What gives this site its character? An arginine on one of the target's strands, whose positive charge the binder meets from several positions at once. The target is a cupin from Chloroflexota, perhaps only one domain of it, and the binder is a 70-residue miniprotein. Everything here is computed, structures and outcomes alike: a model's judgement of the interface, not a laboratory measurement, settles each answer.

The target sequence: MEAYNFLQNVFSSEQELPSDSILSRTLMQNDDMRVILFQFAPGQELSEHTASKPAILHFLSGTARVTLGEDAKSANPNTFIYMQPHLPHSILAETQVAMLLIMLEKGK

The starting binder, and the first parent: NELDFTMELKFDKKNKRDYLLFTFKSGARAVAFWDEEDGTLVQEFIGFIPNLYAAMDLVEKSFFDFFENQ

The predicted pose of the binder on its target:
Amino acid sequence: MEAYNFLQNVFSSEQELPSDSILSRTLMQNDDMRVILFQFAPGQELSEHTASKPAILHFLSGTARVTLGEDAKSANPNTFIYMQPHLPHSILAETQVAMLLIMLEKGK
Amino acid sequence: NELDFTMELKFDKKNKRDYLLFTFKSGARAVAFWDEEDGTLVQEFIGFIPNLYAAMDLVEKSFFDFFENQ
Repeated sequence: MEAYNFLQNVFSSEQELPSDSILSRTLMQNDDMRVILFQFAPGQELSEHTASKPAILHFLSGTARVTLGEDAKSANPNTFIYMQPHLPHSILAETQVAMLLIMLEKGK
Repeated sequence: NELDFTMELKFDKKNKRDYLLFTFKSGARAVAFWDEEDGTLVQEFIGFIPNLYAAMDLVEKSFFDFFENQ
């Protein structure tokens, strides 16, 4: 039980992804939150779905097309998205994408 | 169930580590392994998976259950 988590680099830009793949890595998990790094090969998609907990998406590299409810938006490095529970969302990687997913345990 | 799967223990000769290969009924696949350097579980999903969040949880649980019961 450490008082903090310190991750100097959450991903390497030199990592090659196999084509047609999505890589996930659980960076930390505790009673408050779960933090996952996603890396998408170009063209890969997280299809529309919902989560039962509030969630944050933070884009670290690449570009993606994101749907949030009925709205379509472009995501770029440093794009930050907060989603309430049950919001339908999808992500389509236009390039190789690195993105954090932070799932919060305080949603109901 | 689209997330029904079979599971195989495999060895990655290049990286010298064990991994689990999941093959879903849909034809999609997942690879899961423990990264000793980072101390993290890594999951790689190949092909279309309609509910990736659920698949991630399923693969994680199955991974740790498999190695806990070895």

How does the starting binder meet that arginine, Arg25? In the model, binder residues Asp35 and Asp38 form salt bridges with it, while Thr40 hydrogen-bonds to it and Val42 packs against it. Strand 4 of the binder, residues 40 to 46, runs along the target's edge, with backbone hydrogen bonds from Leu41 to Thr26, Gln43 to Ser24 and Phe45 to Ile22. Helix 1 adds Leu52, Tyr53 and Met56 over a greasy patch that includes the target's Ile22, Ile36, Phe38 and Leu46, and Asp57 and Glu60 pair with the target's Arg34.

## Variant 1: F45Y / S62V

How does F45Y / S62V alter the way the binder recognises the target? Predicted recognition is about the same, so the parent stays. Position 45, on strand 4, keeps its backbone hydrogen bonding with the target's Ile22, and position 62, on helix 1, has no steady contact before or after. Tyrosine is still a large aromatic, which may be why the swap is tolerated. Binder Tyr53 loses its hydrogen bond to the target's His49, at no visible cost.

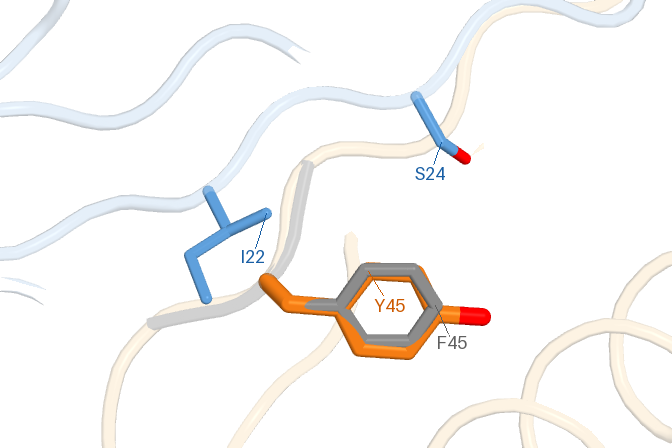
F45Y beside the target's Ile22 and Ser24, with the old side chain gray, the new one orange and the target's residues blue. Only one of the repeated predictions is pictured each time, with dashes for its possible hydrogen bonds; the description keeps to bonds found in a majority of the models.

## Variant 2: P50A / E60L

I wonder if you could help me understand the effect of P50A / E60L on how well the binder is predicted to recognise the target. Recognition looks essentially the same, and the parent is kept. In the loop, residue 50 still hydrogen-bonds through its backbone to the target's Ser47. On helix 1, Glu60 gives up its salt bridge with Arg34, and Leu60 only grazes Thr26 and Gln29. Asp57 also pairs with Arg34 in the parent, so Glu60's charge may be partly redundant.

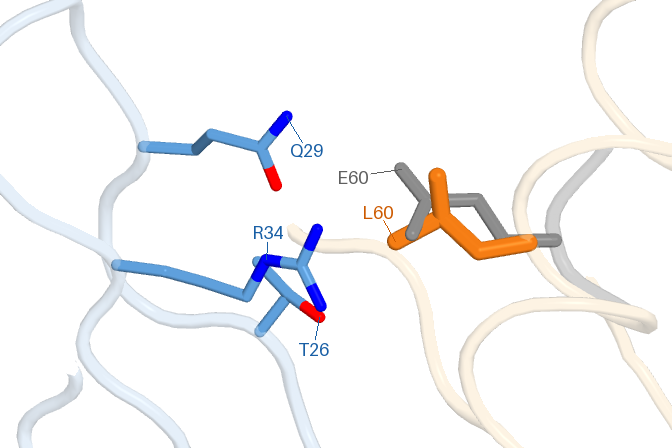
E60L beside the target's Thr26, Gln29 and Arg34.

## Variant 3: I49M / P50Y

Is predicted binding better after I49M / P50Y, or not? Not better; it is about the same, and the parent stands. Both changes lie in the loop before helix 1. Ile49 has only a glancing contact with the target's Ser47, and Met49 has none that lasts. Tyr50 loses the backbone hydrogen bond to Ser47. Since the prediction holds level without it, that bond probably contributes little.

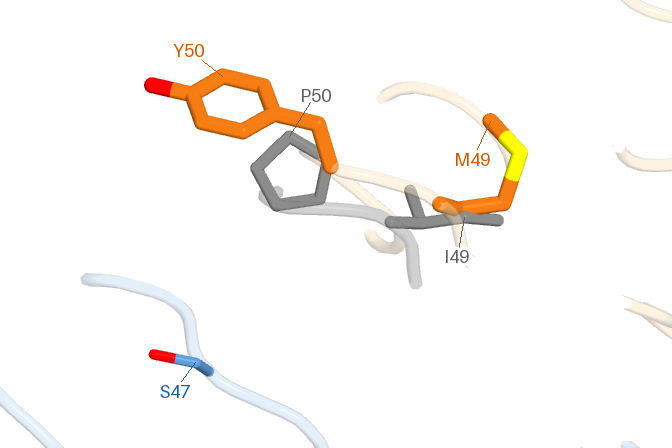
P50Y and I49M beside the target's Ser47.

## Variant 4: F45V / P50E

After F45V / P50E, does the binder bind the target more or less avidly? Far less avidly, the model predicts, so the parent remains. The variant gets no reliable placement on the target, which leaves no new contacts to read. In the parent, Phe45 pairs with Ile22 through its backbone and Pro50 reaches Ser47. Valine is much smaller than phenylalanine and not aromatic, a possible reason for the loss, but P50E came along too and the two can't be separated.

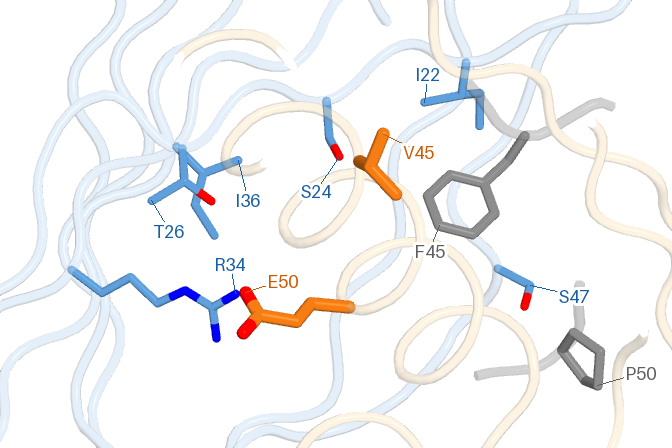
F45V and P50E laid onto the earlier design's pose, near target residues including Ile22, Ser24 and Ser47.

## Variant 5: E44D / F48Y / L52K

Does the E44D / F48Y / L52K variant lose affinity for the target? Yes, predicted affinity is lost, and the parent is retained. In that parent, Glu44 on strand 4 packs on the target's Ser21 and Leu23, Phe48 in the loop rests on Ser47, and Leu52 on helix 1 covers Ile22 and Leu46. The variant's own pose is too uncertain to interpret. L52K would bring a charge to a greasy contact, which may hurt, though no single change can be blamed.

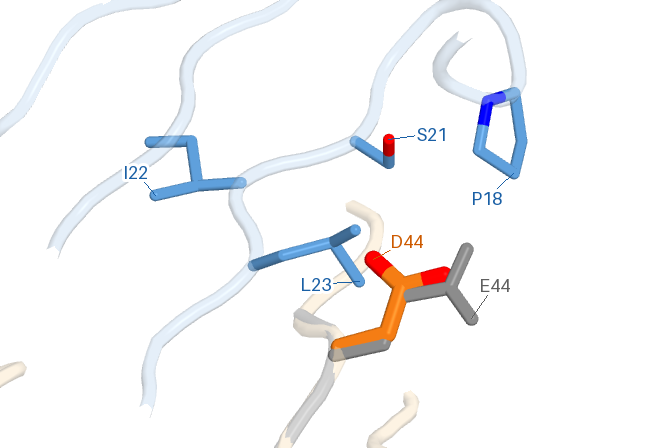
E44D beside the target's Pro18, Ser21, Ile22 and Leu23.

## Variant 6: I49M / P50N / M56F

Does I49M / P50N / M56F compromise recognition of the target? Yes, the model expects recognition to be worse, and the parent is unchanged. Met56, on helix 1, packs on the target's Ile36 and Phe38 in the parent; the loop residues 49 and 50 touch only Ser47. The new arrangement isn't confidently modelled. I49M was tolerated beside P50Y, so M56F, which puts a bulkier, stiffer side chain on the patch, is a reasonable suspect, but P50N isn't cleared.

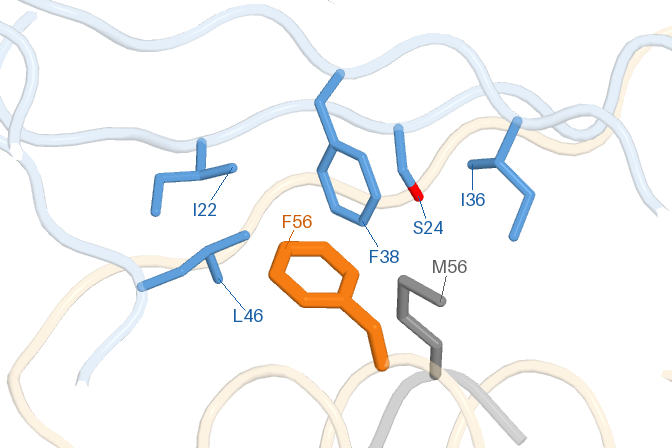
M56F beside target residues including Ile36, Phe38 and Leu46.

## Variant 7: D35E / F48N / P50I

How does D35E / F48N / P50I alter the way the binder recognises the target? Predicted recognition stays about the same, and the parent carries on. Glu35, on strand 3, keeps the salt bridge with the target's Arg25, as expected when the negative charge is preserved. In the loop, Asn48 and Ile50 both let go of Ser47, with no apparent penalty.

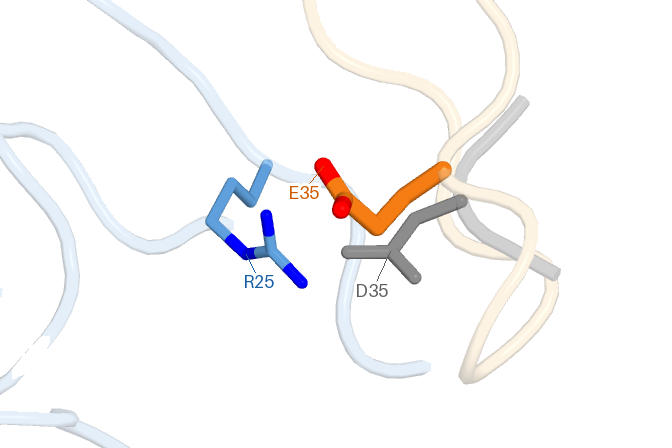
D35E beside the target's Arg25.

## Variant 8: D38N / F45Y

I wonder if you could help me understand the effect of D38N / F45Y on how well the binder is predicted to recognise the target. Recognition is essentially unchanged, so the parent is not replaced. Asn38, in the loop, has no charge to offer Arg25 and merely brushes it, where Asp38 formed a salt bridge. Asp35 still supplies a negative charge there, which may cushion the loss. Tyr45 again keeps the backbone pairing with Ile22.

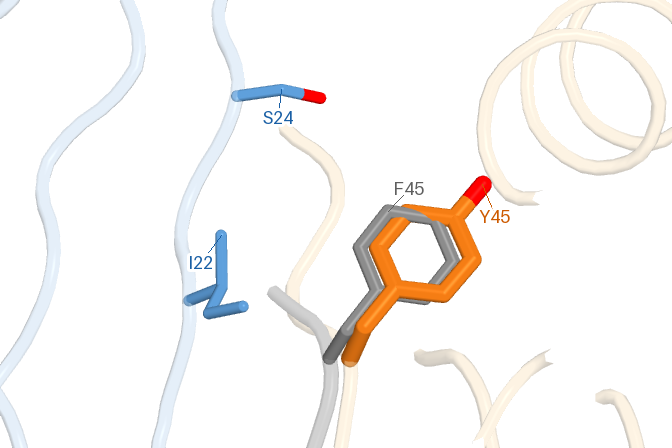
F45Y beside the target's Ile22 and Ser24.

## Variant 9: V42K / E60D

Is predicted binding better after V42K / E60D, or not? Not; it is worse, and the parent stays. Val42, on strand 4, packs on the target's Arg25, and Glu60, on helix 1, pairs with Arg34. The model gives no dependable pose for the variant. Lysine at 42 would bring a positive charge towards Arg25, and like charges repel, which probably counts against it; E60D's share is unknown.

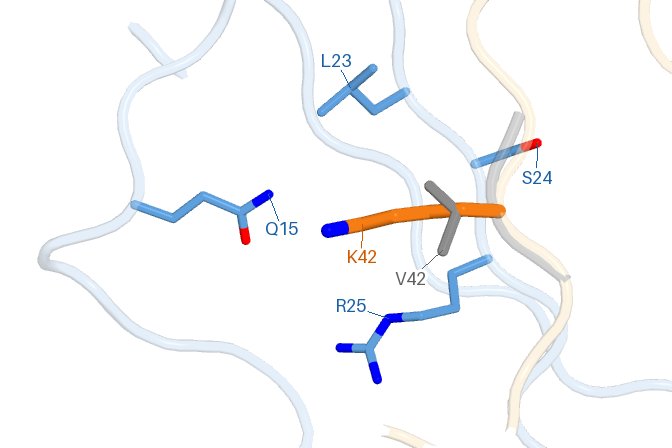
V42K beside the target's Gln15, Leu23, Ser24 and Arg25.

## Variant 10: Q43L / E44L

After Q43L / E44L, does the binder bind the target more or less avidly? Far less avidly, by prediction, and the parent is kept. These neighbours sit on strand 4, where Gln43 pairs with the target's Ser24 through its backbone and Glu44 packs on Ser21 and Leu23. The variant isn't placed with confidence, so the contacts don't explain the drop, nor do they show which leucine matters more.

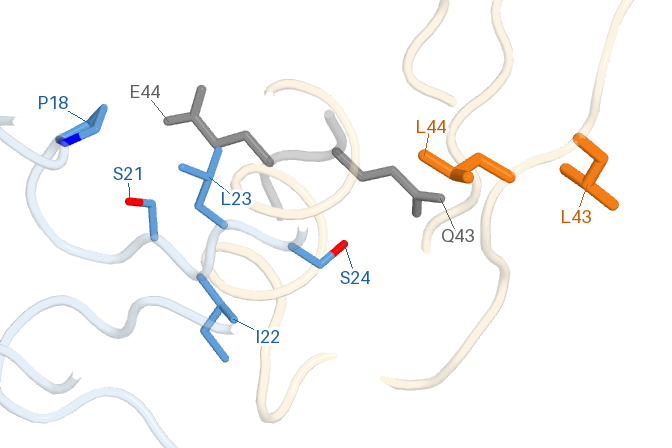
Q43L and E44L laid onto the earlier design's pose, near the target's Pro18, Ser21, Ile22, Leu23 and Ser24.

## Variant 11: E37K / E44I

Does the E37K / E44I variant lose affinity for the target? No, it is predicted to gain a great deal, and it becomes the new parent. On strand 4, Ile44 packs on the target's Pro18 and Leu23, where Glu44 had lain against Ser21 and Leu23. An uncharged, greasy side chain plausibly suits those neighbours better, although E44L failed alongside Q43L, so greasiness at 44 is not a guarantee. Lys37, in a loop, has no steady contact, and its share is untested. Met56 also gains packing on Ser24, while Tyr53 gives up its hydrogen bond to His49.

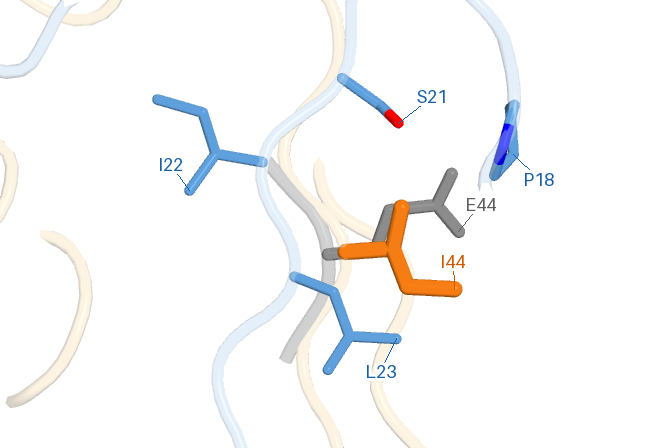
E44I beside the target's Pro18, Ser21, Ile22 and Leu23.

## Variant 12: F45L / G47R / N51L

Does F45L / G47R / N51L compromise recognition of the target? Yes, and severely, according to the prediction; the E37K / E44I parent stays. Leu45 keeps the backbone pairing with Ile22, and residue 47, in the loop, only skims Asp20 before and after. Asn51, also in the loop, had packed on His49, and Leu51 does not. That one lost contact seems too little to explain so large a drop.

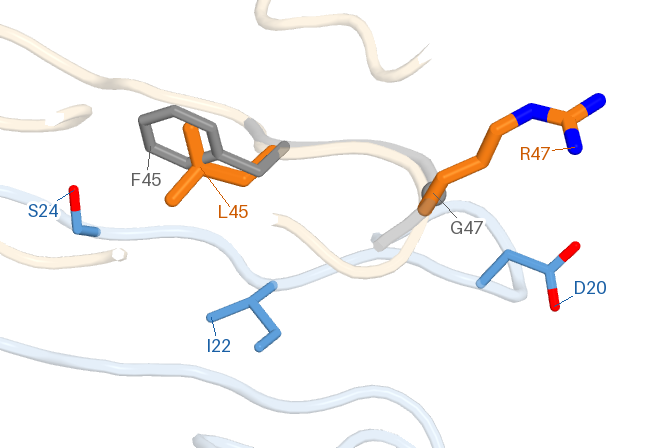
F45L and G47R beside the target's Asp20, Ile22 and Ser24.

## Variant 13: L41V / F45I

How does L41V / F45I alter the way the binder recognises the target? Predicted recognition worsens, and the parent holds. Both residues are on strand 4. Val41 loses the backbone hydrogen bonding with the target's Thr26 and only lightly touches Ser24, Arg25 and Thr26; Ile45 keeps its pairing with Ile22. The broken strand contact at 41 may contribute, but so may the loss of an aromatic ring at 45.

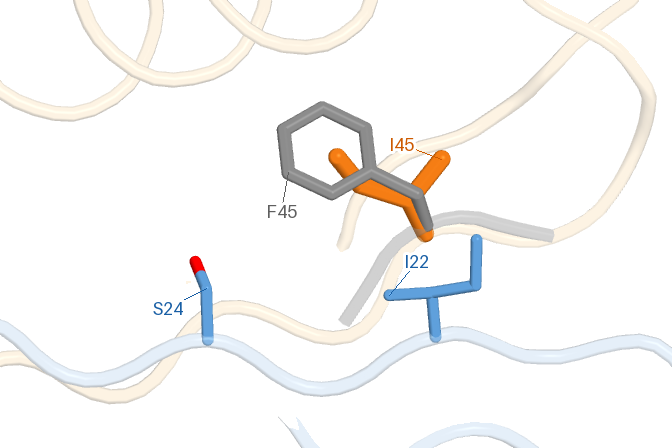
F45I beside the target's Ile22 and Ser24.

## Variant 14: Q43V / F45A / M56D

I wonder if you could help me understand the effect of Q43V / F45A / M56D on how well the binder is predicted to recognise the target. Recognition suffers badly, and the parent is unchanged. Gln43 and Phe45 pair with Ser24 and Ile22 along strand 4, while Met56 on the helix packs on Ser24, Ile36 and Phe38. No trustworthy pose emerges. A negative charge at 56, facing Ile36 and Phe38, is a likely problem, yet all three changes are entangled.

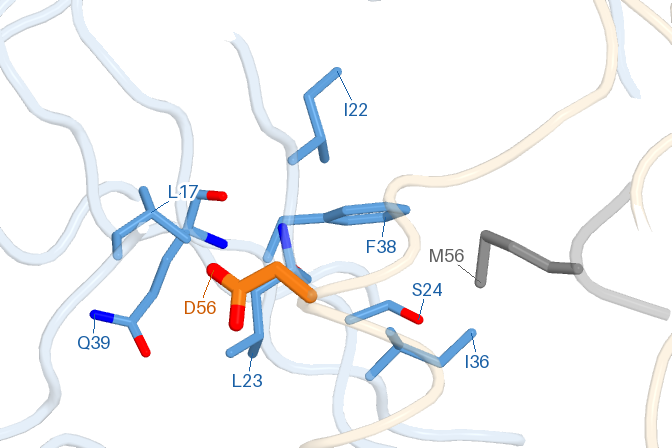
M56D laid onto the earlier design's pose, near target residues including Ser24, Ile36 and Phe38.

## Variant 15: N15H / I46R

Is predicted binding better after N15H / I46R, or not? Better, yes, and this variant becomes the parent. At the end of strand 4, Ile46 had just grazed the target's Asp20 and Ser21; Arg46 hydrogen-bonds through its side chain to the backbone of Ser19. His15, in a loop, lightly meets Glu14. Elsewhere Arg17 gains a hydrogen bond to Gln15, Phe33 packs on Gln15 and Lys37 on Glu14, while Asp35 loses its salt bridge with Arg25. The longer, polar arginine may help by reaching Ser19, but N15H isn't separated from it.

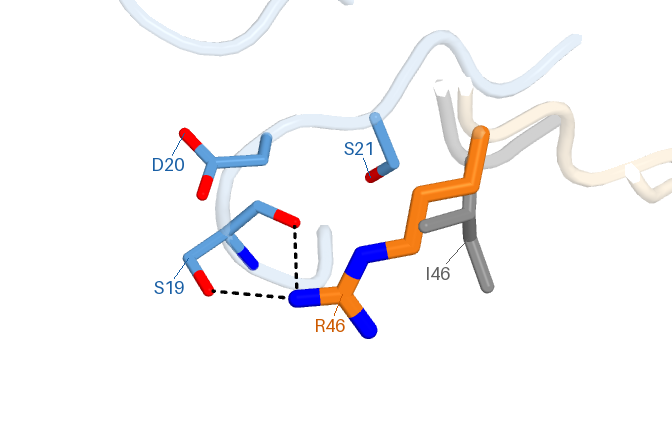
I46R beside the target's Ser19, Asp20 and Ser21.

## Variant 16: L41Q / M56W

After L41Q / M56W, does the binder bind the target more or less avidly? Far less avidly, the model suggests, so the parent stays. Leu41 pairs with Thr26 through its backbone, and Met56 packs on Ser24, Ile36 and Phe38. The variant has no pose worth interpreting. Tryptophan is much bulkier than methionine and may not fit that patch, but L41Q could be equally at fault.

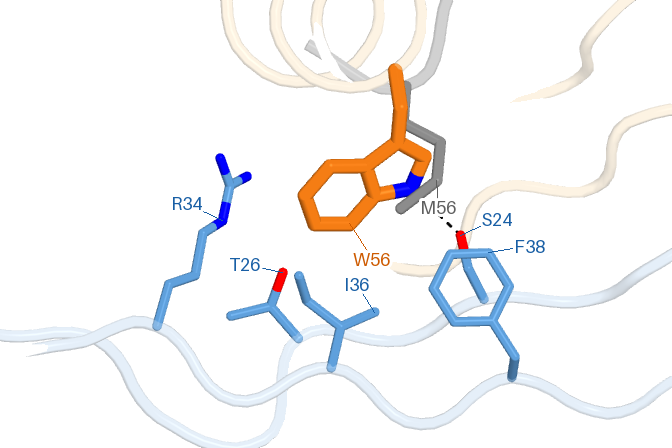
M56W beside the target's Ser24, Thr26, Arg34, Ile36 and Phe38.

## Variant 17: V31G / F48H / I49F

Does the V31G / F48H / I49F variant lose affinity for the target? No, it is predicted to gain some, and it takes over as parent. Yet the changed residues do little visible work: position 31, on strand 3, has no steady contact, and loop positions 48 and 49 only skim Ser47, before and after. Phe45 now packs on Ile22, while Met56 lets go of Ser24. The contacts don't explain the gain or assign it to any one change.

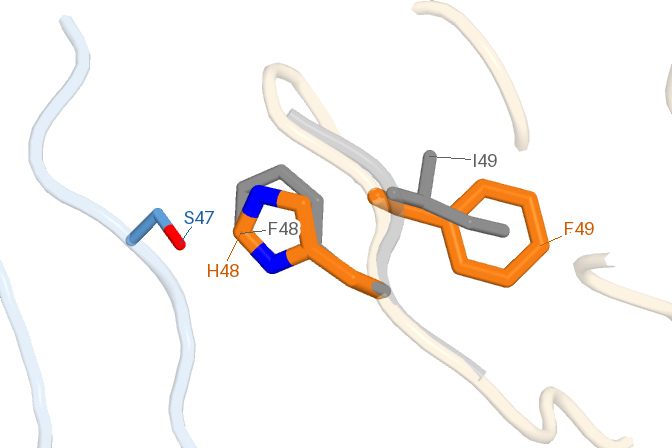
I49F and F48H beside the target's Ser47.

## Variant 18: R17Y / V42T / Q43L

Does R17Y / V42T / Q43L compromise recognition of the target? Yes, the predicted damage is large, and the parent is kept. Arg17, on strand 2, had formed a salt bridge with the target's Glu14 and hydrogen bonds to Glu14's backbone and to Gln15; Tyr17 has no steady contact. Phe33, Asp35 and Lys37 also lose their contacts with Gln15, Ser12 and Glu14. On strand 4, Thr42 still packs on Leu23 and hydrogen-bonds to Arg25, and Leu43 keeps its pairing with Ser24. Losing the positive charge opposite Glu14 is a plausible cause, though Q43L may share the blame.

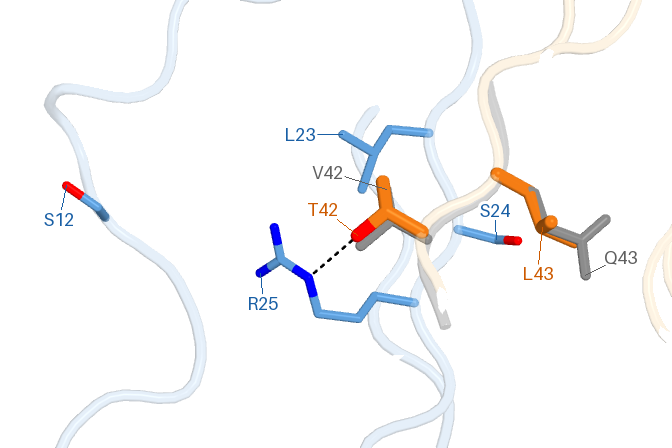
V42T and Q43L beside the target's Ser12, Leu23, Ser24 and Arg25.

## The design that remains

Which design is the best overall? The V31G / F48H / I49F variant, which also carries E37K / E44I and N15H / I46R, and which is predicted to be far better than the starting binder.

The final binder: NELDFTMELKFDKKHKRDYLLFTFKSGARAGAFWDEKDGTLVQIFRGHFPNLYAAMDLVEKSFFDFFENQ

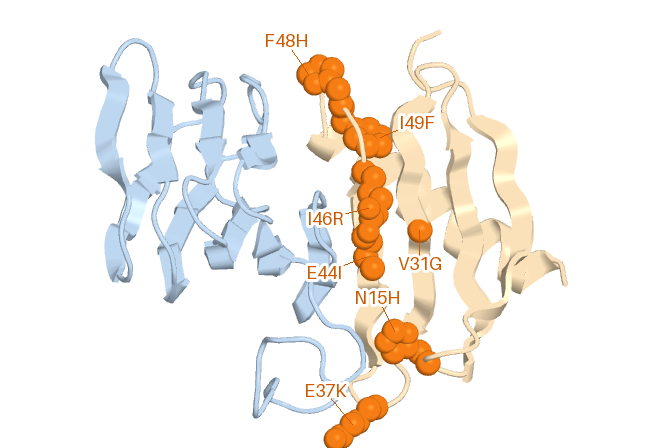
The whole final complex, target pale blue and binder pale orange, with the side chains that differ from the start as orange spheres.

## What this target wants from a binder

Which positions carry the interface? Mainly strand 4 and one face of helix 1. The predictions favor keeping the strand's backbone pairing with Ile22, Ser24 and Thr26, though pairing alone is not enough, since some variants keep much of it and still fall.

What belongs on the strand? At 45, a large aromatic: tyrosine holds level twice, while valine, leucine, isoleucine and alanine appear only in losing variants, always with companions. At 43, glutamine looks safest, because leucine and valine also appear only in losing company. At 44, isoleucine against Pro18 and Leu23 is part of the largest gain. At 42, valine suits Arg25 and lysine is best avoided.

And on the helix? Methionine at 56 suits Ile36 and Phe38; phenylalanine, tryptophan and aspartate all accompany losses. Leucine at 52 covers Ile22 and Leu46, and a lysine there is a risk.

Where do charges belong? Negative ones near Arg25, where Asp35 and Asp38 seem to share the work, and positive ones near Glu14, where Arg17 and Lys37 sit in the final model. Arg46 fits well by Ser19 and Ser21, though its benefit was never isolated.

Where is there freedom? Position 50 accepts alanine, tyrosine or isoleucine without predicted cost, and Glu60 can become leucine. The loop's contacts with Ser47 appear dispensable, so effort is better spent on the strand and the helix.